Scientist: A phenylalanine on a helix stands out at this site on a YlxR family protein from Mesomycoplasma.

The target sequence is: MKNNKSYSRKCIFTGEILEIDKLLRFTKNKSNIVIFDKDKNLQGRGSYLKNDFEIVTKALDKKSFNRSFKMNISKENYEELRKEVILFYGKN

The starting nanobody is: DVQLQESGGGLVQAGGSLRLSCAASGSTLSFTLRGWWRQAPGKEREFVARITSGGTASLADSVKGRFTISIDSAENTLALQMNRLKPEDTAVYYCFAVNSSLYWGQGTQVTVSS

Predicted structure:
């Protein structure tokens, strides 16, 4: 392994504290749109989900980012995130 | 350019079985990921199962051991074998397929009576 330090974050859906390489990261852009941060390199406050297809899709279906980002996130934004998550898992 | 069509839904008694199929038509039929979502009346949609082009399957915990997802490579159709059905499996079942884009079917109704 390269000399990179790891850190841990809480999965907002399961409550588990996991090392960052076991998590997917989501962040909010300047337009208050939630973005899937696939490479974990975007700025801003992050919300994290366990890297598990069923957990991530359940969290999206339950609108879990509304609480973690403290805002009403649009249905269209959730549908776009679902598409991006499915495409992510389809390419890996 | 790609259209997905589900079939095989219907009414069945608890404990029974159904087999859903999803046929793809269009200009390109090479997919990396296919699967099923479902939505019951008044409930949020729910992931059911997915399968990769390499044959790796993953199913939701609520259906593991009861449902099987497969691809018929000769016909290039996606199937969901549903055994030991329960009333809580009642939903509209949607197939999906992924290549550079994500495609959805129109859905097929499954109703499981007590």
């Amino acid at each position: 392994m390269k000399n990179n330090k790891s850190y841990s974050r809480k999965c907002i859906f399961t409550g588990e504290i996991l090392e960052i390489d076991k998590l997917l990261r989501f962040t909010k852009n300047k337009s208050n749109i939630v973005i899937f941060d696939k490479d974990k390199n975007l700025q801003g406050r992050g919300s994290y989900l366990k890297n598990d297809f069923e957990i991530v899709t359940k969290a999206l279906d339950k609108k879990s980012f509304n609480r973690s980002f403290k805002m009403n996130i649009s249905k269209e934004n959730y549908e776009e995130l679902r598409k991006e998550v499915i495409l992510f898992y389809g390419k890996n | 350019d790609v259209q997905l069509q589900e079939s095989g839904g219907g009414l069945v008694q608890a404990g029974g079985s159904l087999r859903l199929s999803c046929a793809a038509s269009g200009s390109t039929l090479s997919f990396t990921l296919r699967g099923w979502w479902r939505q019951a009346p008044g409930k949020e949609r729910e992931f059911v199962a997915r399968i990769t082009s390499g044959g790796t399957a993953s199913l939701a915990d609520s259906v593991k051991g009861r449902f099987t997802i497969s691809i018929d490579s000769a016909e290039n159709t996606l199937a969901l074998q549903m055994n030991r059905l329960k009333p809580e499996d009642t939903a509209v079942y949607y197939c999906f397929a992924v290549n550079s884009s994500l495609y959805w079917g129109q859905g097929t109704q499954v109703t499981v009576s007590s």

Colleague: The structures and binding effects are all computed, with no experimental test. Numbering is sequential along each chain, rather than by an antibody scheme.

Scientist: The first round changes binder Val98 to Ser and Ser101 to Arg, both in CDR3. Val98 rests against target Leu87, which Ser101 grazes. Can this variant out-bind the starting design?

Colleague: No, it is predicted to fall far short, with no reliable bound arrangement. Losing a hydrophobic partner for target Leu87 may contribute.

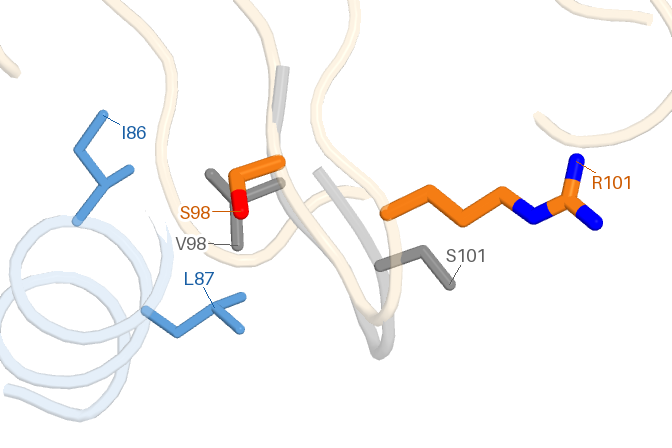
Val98 to Ser and Ser101 to Arg, with old side chains gray, new ones orange, and target Ile86 and Leu87 blue. Throughout, dashed lines are the polar contacts of just the one model drawn; the text counts only contacts that most of the models share.

Scientist: Binder Leu102 lies against target Lys83 and Ile86. Would Leu102 to Asp, with Ser101 to Ile, leave binding unaffected?

Colleague: No, predicted binding drops sharply. The new contacts are uncertain, but a carboxylate probably suits that nonpolar surface poorly.

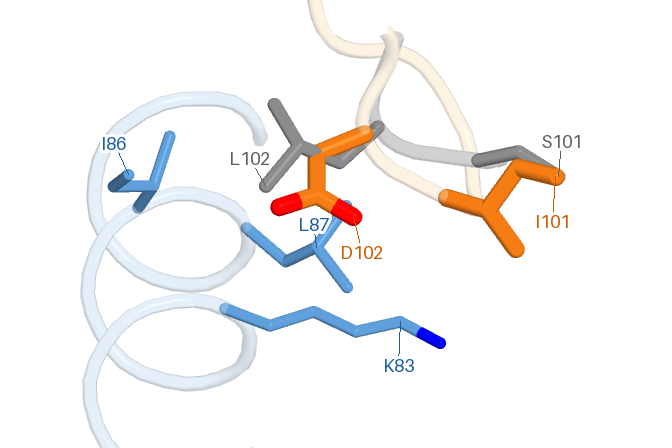
Leu102 to Asp and Ser101 to Ile, overlaid on the earlier pose beside target Lys83, Ile86 and Leu87.

Scientist: Binder Phe96 contacts target Ile86, and Ser100 brushes target Leu87. Which way does binding move with Phe96 to Ile and Ser100 to Asn?

Colleague: Steeply downward in the prediction, with no dependable pose. Isoleucine may cover target Ile86 less well than the broad ring does.

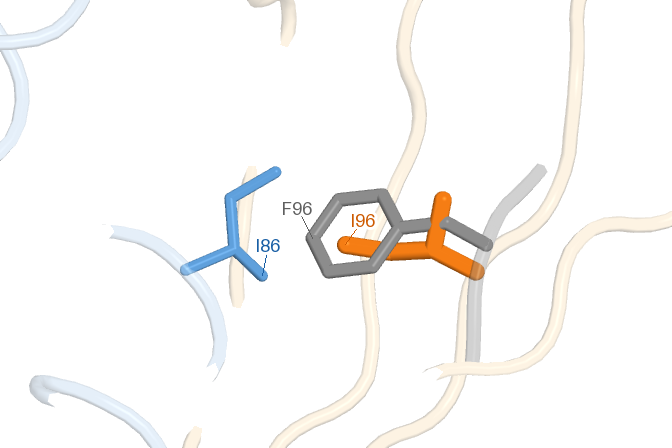
Phe96 to Ile beside target Ile86.

Scientist: In CDR2, Arg50 leans on target Phe53, while Ser58 has no lasting contact. Can Arg50 to Phe with Ser58 to Leu beat the starting design?

Colleague: Yes, modelled binding improves, and both edits carry forward. Both new side chains meet target Phe53, and Phe50 also reaches target Tyr89, plausibly burying more nonpolar surface. In CDR1, Thr32 and Leu33 leave target Gly90, costing a hydrogen bond, and gain target Leu87 and Ile86 respectively.

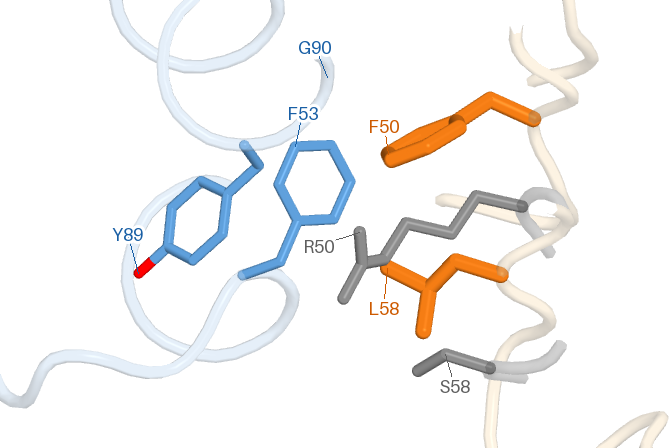
Arg50 to Phe and Ser58 to Leu near target Phe53, Tyr89 and Gly90.

Scientist: Binder Thr32 now touches target Leu87, and Ser101 skims target Lys83. Is binding unaffected by Thr32 to Arg with Ser101 to Thr?

Colleague: Yes, essentially, in the prediction, so neither is kept. The new residues make the same contacts, which may explain the tie.

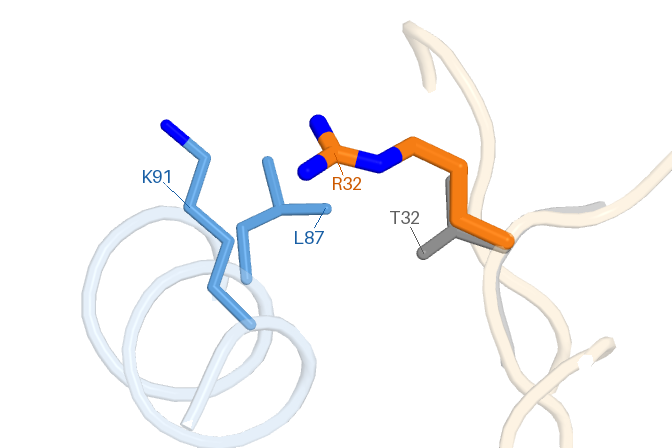
Thr32 to Arg near target Leu87 and Lys91.

Scientist: Binder Leu33 sits against target Ile86, and Leu58 against target Phe53. Where do Leu33 to Tyr and Leu58 to Phe take binding?

Colleague: Far downward, by the prediction. No convincing pose emerges, perhaps because one or both rings crowd the interface.

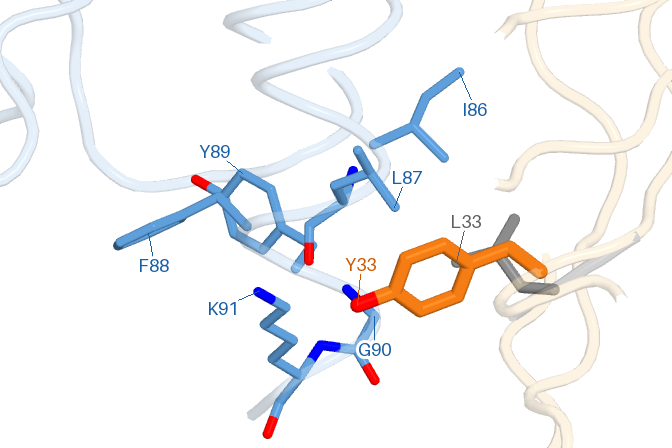
Leu33 to Tyr, overlaid on the earlier pose beside target Ile86 through Lys91.

Scientist: Can Leu58 to Ile and Ser101 to Asp, at the positions touching target Phe53 and grazing target Lys83, outdo the best design so far?

Colleague: No, predicted binding is weaker. Binder Ile58 loses steady contact, Asp101 only brushes target Leu87, and CDR1 slips back toward target Gly90. Isoleucine branches nearer the backbone than leucine and may reach target Phe53 less easily.

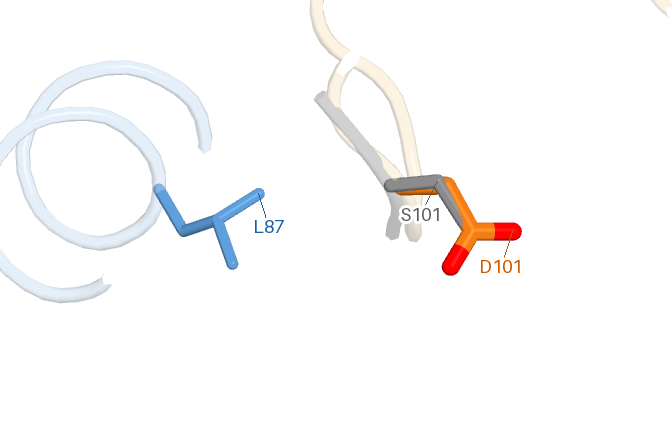
Ser101 to Asp near target Leu87, with the old binder overlaid on the new pose.

Scientist: Binder Leu33 meets target Ile86, and Phe50 meets target Phe53 and Tyr89. Would binding stay the same with Leu33 to Ile and Phe50 to Leu?

Colleague: No, computed binding falls greatly. Binder Ile33 contacts target Ile86 and Gly90, but Leu50 scarcely reaches target Phe53. Thinner coverage of the aromatic patch could be responsible, though neither edit is isolated.

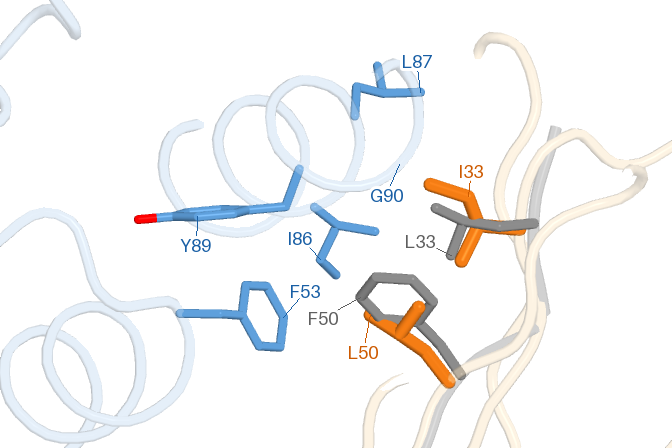
Leu33 to Ile and Phe50 to Leu near target Phe53, Ile86, Tyr89 and Gly90.

Scientist: Binder Asn99 lightly touches target Leu87. Which direction does binding take with Asn99 to Phe, plus Leu33 to Tyr beside target Ile86?

Colleague: Sharply downward in the model, with contacts unresolved. Both tyrosine variants fare badly, hinting at limited room at binder position 33.

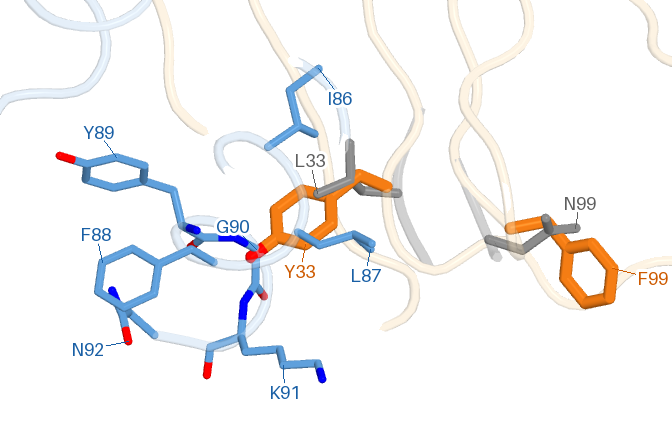
Leu33 to Tyr and Asn99 to Phe, overlaid on the earlier pose beside target Ile86 through Asn92.

Scientist: Take Leu33 to Val, at that same target Ile86 contact, with Ser101 to Thr at the edge of target Lys83. Can this out-bind the best design so far?

Colleague: Yes, by a large predicted margin, and both edits are kept. Their partners are unchanged, so contacts alone don't explain it. The smaller valine may fit more comfortably; it is the likelier contributor, since Ser101 to Thr also appears in a tied variant.

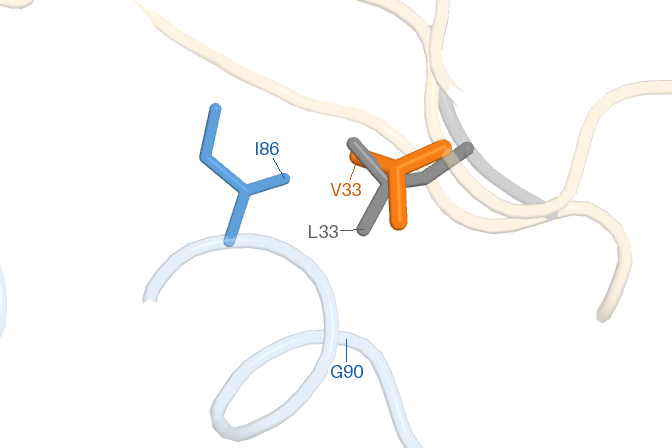
Leu33 to Val near target Ile86 and Gly90.

Scientist: Binder Phe50 and Leu58 share target Phe53, with Phe50 also on target Tyr89. Would Phe50 to Arg and Leu58 to Tyr leave binding unaffected?

Colleague: Yes, predicted binding is about level, and neither is adopted. Binder Tyr58 merely grazes target Asn92, but Arg50 still lies against target Phe53, so its long side chain may stand in for the ring.

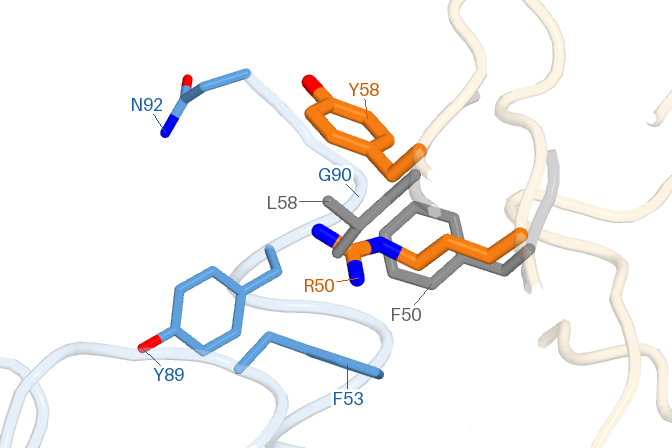
Phe50 to Arg and Leu58 to Tyr near target Phe53, Tyr89, Gly90 and Asn92.

Scientist: Binder Val33 rests on target Ile86, and Gly54 just reaches target Asn92. How does binding shift with Val33 to Leu and Gly54 to Leu?

Colleague: It is predicted to deteriorate greatly, without a trustworthy pose. Added bulk at either position could hinder a close approach.

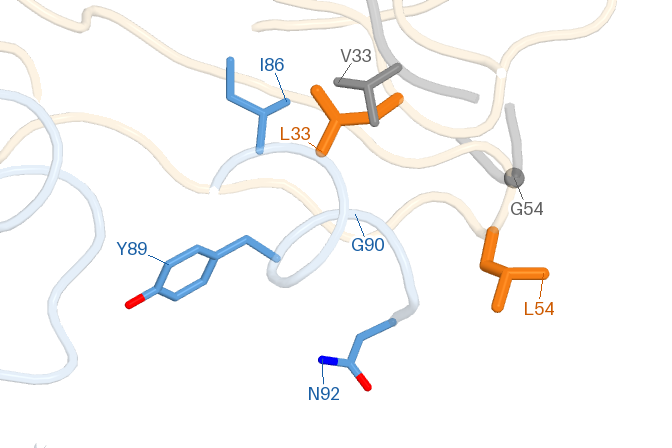
Val33 to Leu and Gly54 to Leu near target Ile86, Tyr89, Gly90 and Asn92.

Scientist: Binder Leu102 now lies along target Arg82 and Lys83. Can Leu102 to Arg, again with Val33 to Leu, come out ahead?

Colleague: No, modelled binding falls far short, and the pose is uncertain. Arginine may be repelled by those positive neighbours, on top of any cost of losing valine.

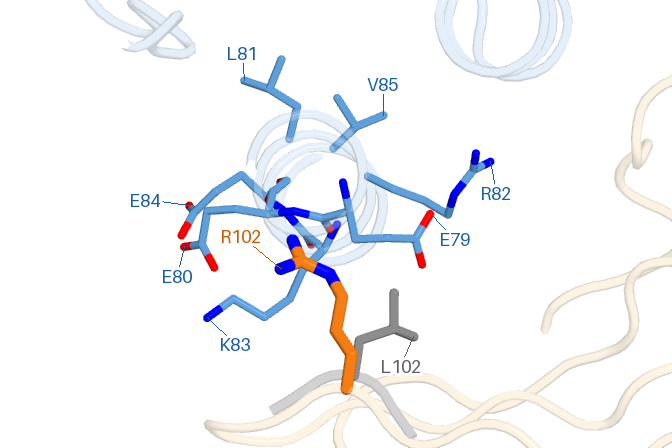
Leu102 to Arg, overlaid on the earlier pose beside target Glu79 through Val85.

Scientist: Binder Thr52 touches target Gly90 and hydrogen-bonds to target Asn92. Does binding hold steady with Thr52 to Leu and Val33 to Leu?

Colleague: No, a large drop is predicted, with no settled arrangement. Leucine's side chain cannot make that hydrogen bond, though losing binder Val33 could underlie all three of these drops.

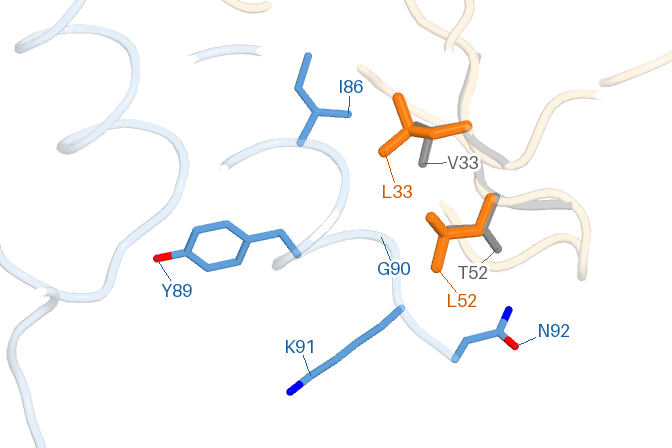
Val33 to Leu and Thr52 to Leu, overlaid on the earlier pose beside target Ile86, Gly90 and Asn92.

Scientist: Binder Thr32 contacts target Leu87, and Phe50 spans target Phe53 and Tyr89. Which way do Thr32 to Ser and Phe50 to Arg move binding?

Colleague: Neither way appreciably, in the prediction, so the best design so far stands. Binder Ser32 hardly reaches target Leu87, but Arg50 hydrogen-bonds to the backbone of target Tyr89. Binder Trp37 trades target Phe53 for a hydrogen bond to target Asp61. Gains and losses may cancel.

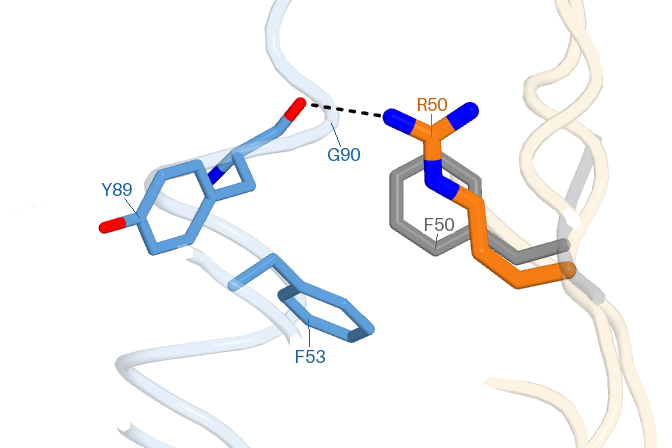
Phe50 to Arg near target Phe53, Tyr89 and Gly90.

Scientist: Can Phe50 to Trp, on that aromatic patch, with Phe96 to Ala, replacing the ring on target Ile86, bind better?

Colleague: No, it is predicted to be far weaker, with no clear placement. Tryptophan may be too large, and alanine may leave a gap. Both variants that shrink binder Phe96 fare poorly.

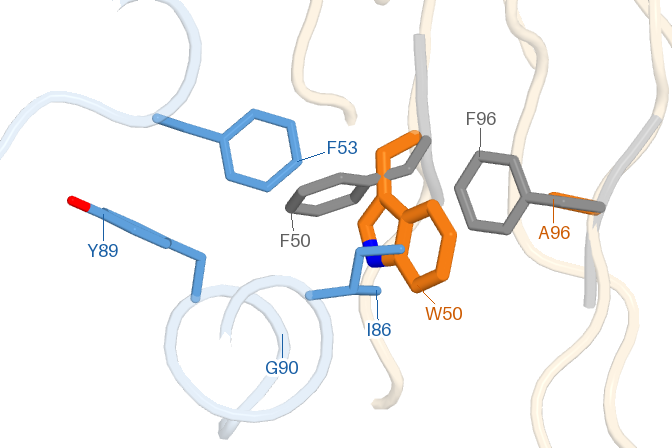
Phe50 to Trp and Phe96 to Ala, overlaid on the earlier pose beside target Phe53, Ile86, Tyr89 and Gly90.

Scientist: Binder Thr32 still meets target Leu87, and Thr52 meets target Gly90 and Asn92. Would Thr32 to Arg and Thr52 to Asn leave binding unaffected?

Colleague: No, predicted binding rises, and both are kept. Binder Arg32 stays on target Leu87, while Asn52 hydrogen-bonds to the target's Gly90 backbone instead of its Asn92. That may be a steadier anchor than the terminal residue, though the edits aren't separated.

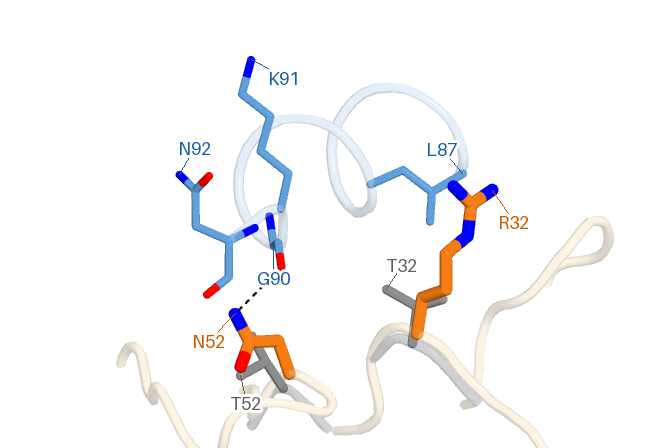
Thr52 to Asn and Thr32 to Arg near target Leu87, Gly90, Lys91 and Asn92.

Scientist: Which design is best overall?

Colleague: The one carrying Thr32 to Arg, Leu33 to Val, Arg50 to Phe, Thr52 to Asn, Ser58 to Leu and Ser101 to Thr. Its interface is confidently modelled, and its predicted binding far exceeds the starting design's.

Its sequence is: DVQLQESGGGLVQAGGSLRLSCAASGSTLSFRVRGWWRQAPGKEREFVAFINSGGTALLADSVKGRFTISIDSAENTLALQMNRLKPEDTAVYYCFAVNSTLYWGQGTQVTVSS

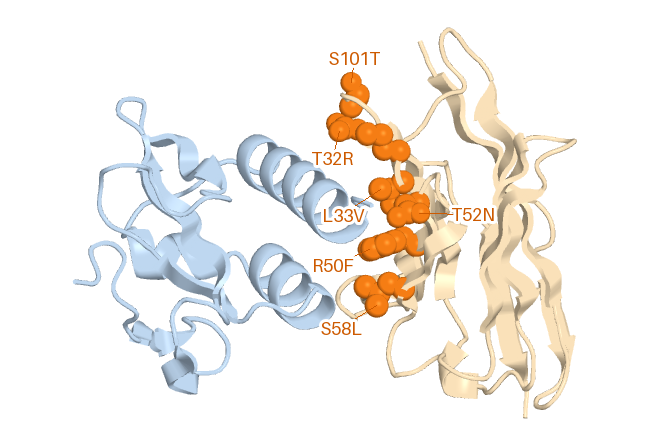
The final complex, with the target pale blue, the binder pale orange and side chains that differ from the start as orange spheres.

Scientist: What does this target want from a binder?

Colleague: The predictions favor nonpolar cover for target Phe53, Ile86 and Leu87. Binder Trp37, Phe47, Phe50 and Leu58 surround the phenylalanine, while Val33, Trp37, Phe96 and Val98 cover the isoleucine, with Val98 and Arg32 on the leucine. Polar contacts complete the interface: binder Asn52 bonds to the target backbone, Glu44 pairs with target Lys62, and Arg45 with target Asp61 and Glu79.

Paired edits leave individual preferences tentative. On the binder, the predictions favor compact valine at 33, phenylalanine or arginine at 50, asparagine at 52, a ring at 96 and hydrophobic residues at 98 and 102, while 32 is more tolerant. They disfavor bulk at 33 or 54, a smaller residue at 96, serine at 98 and either charge at 102.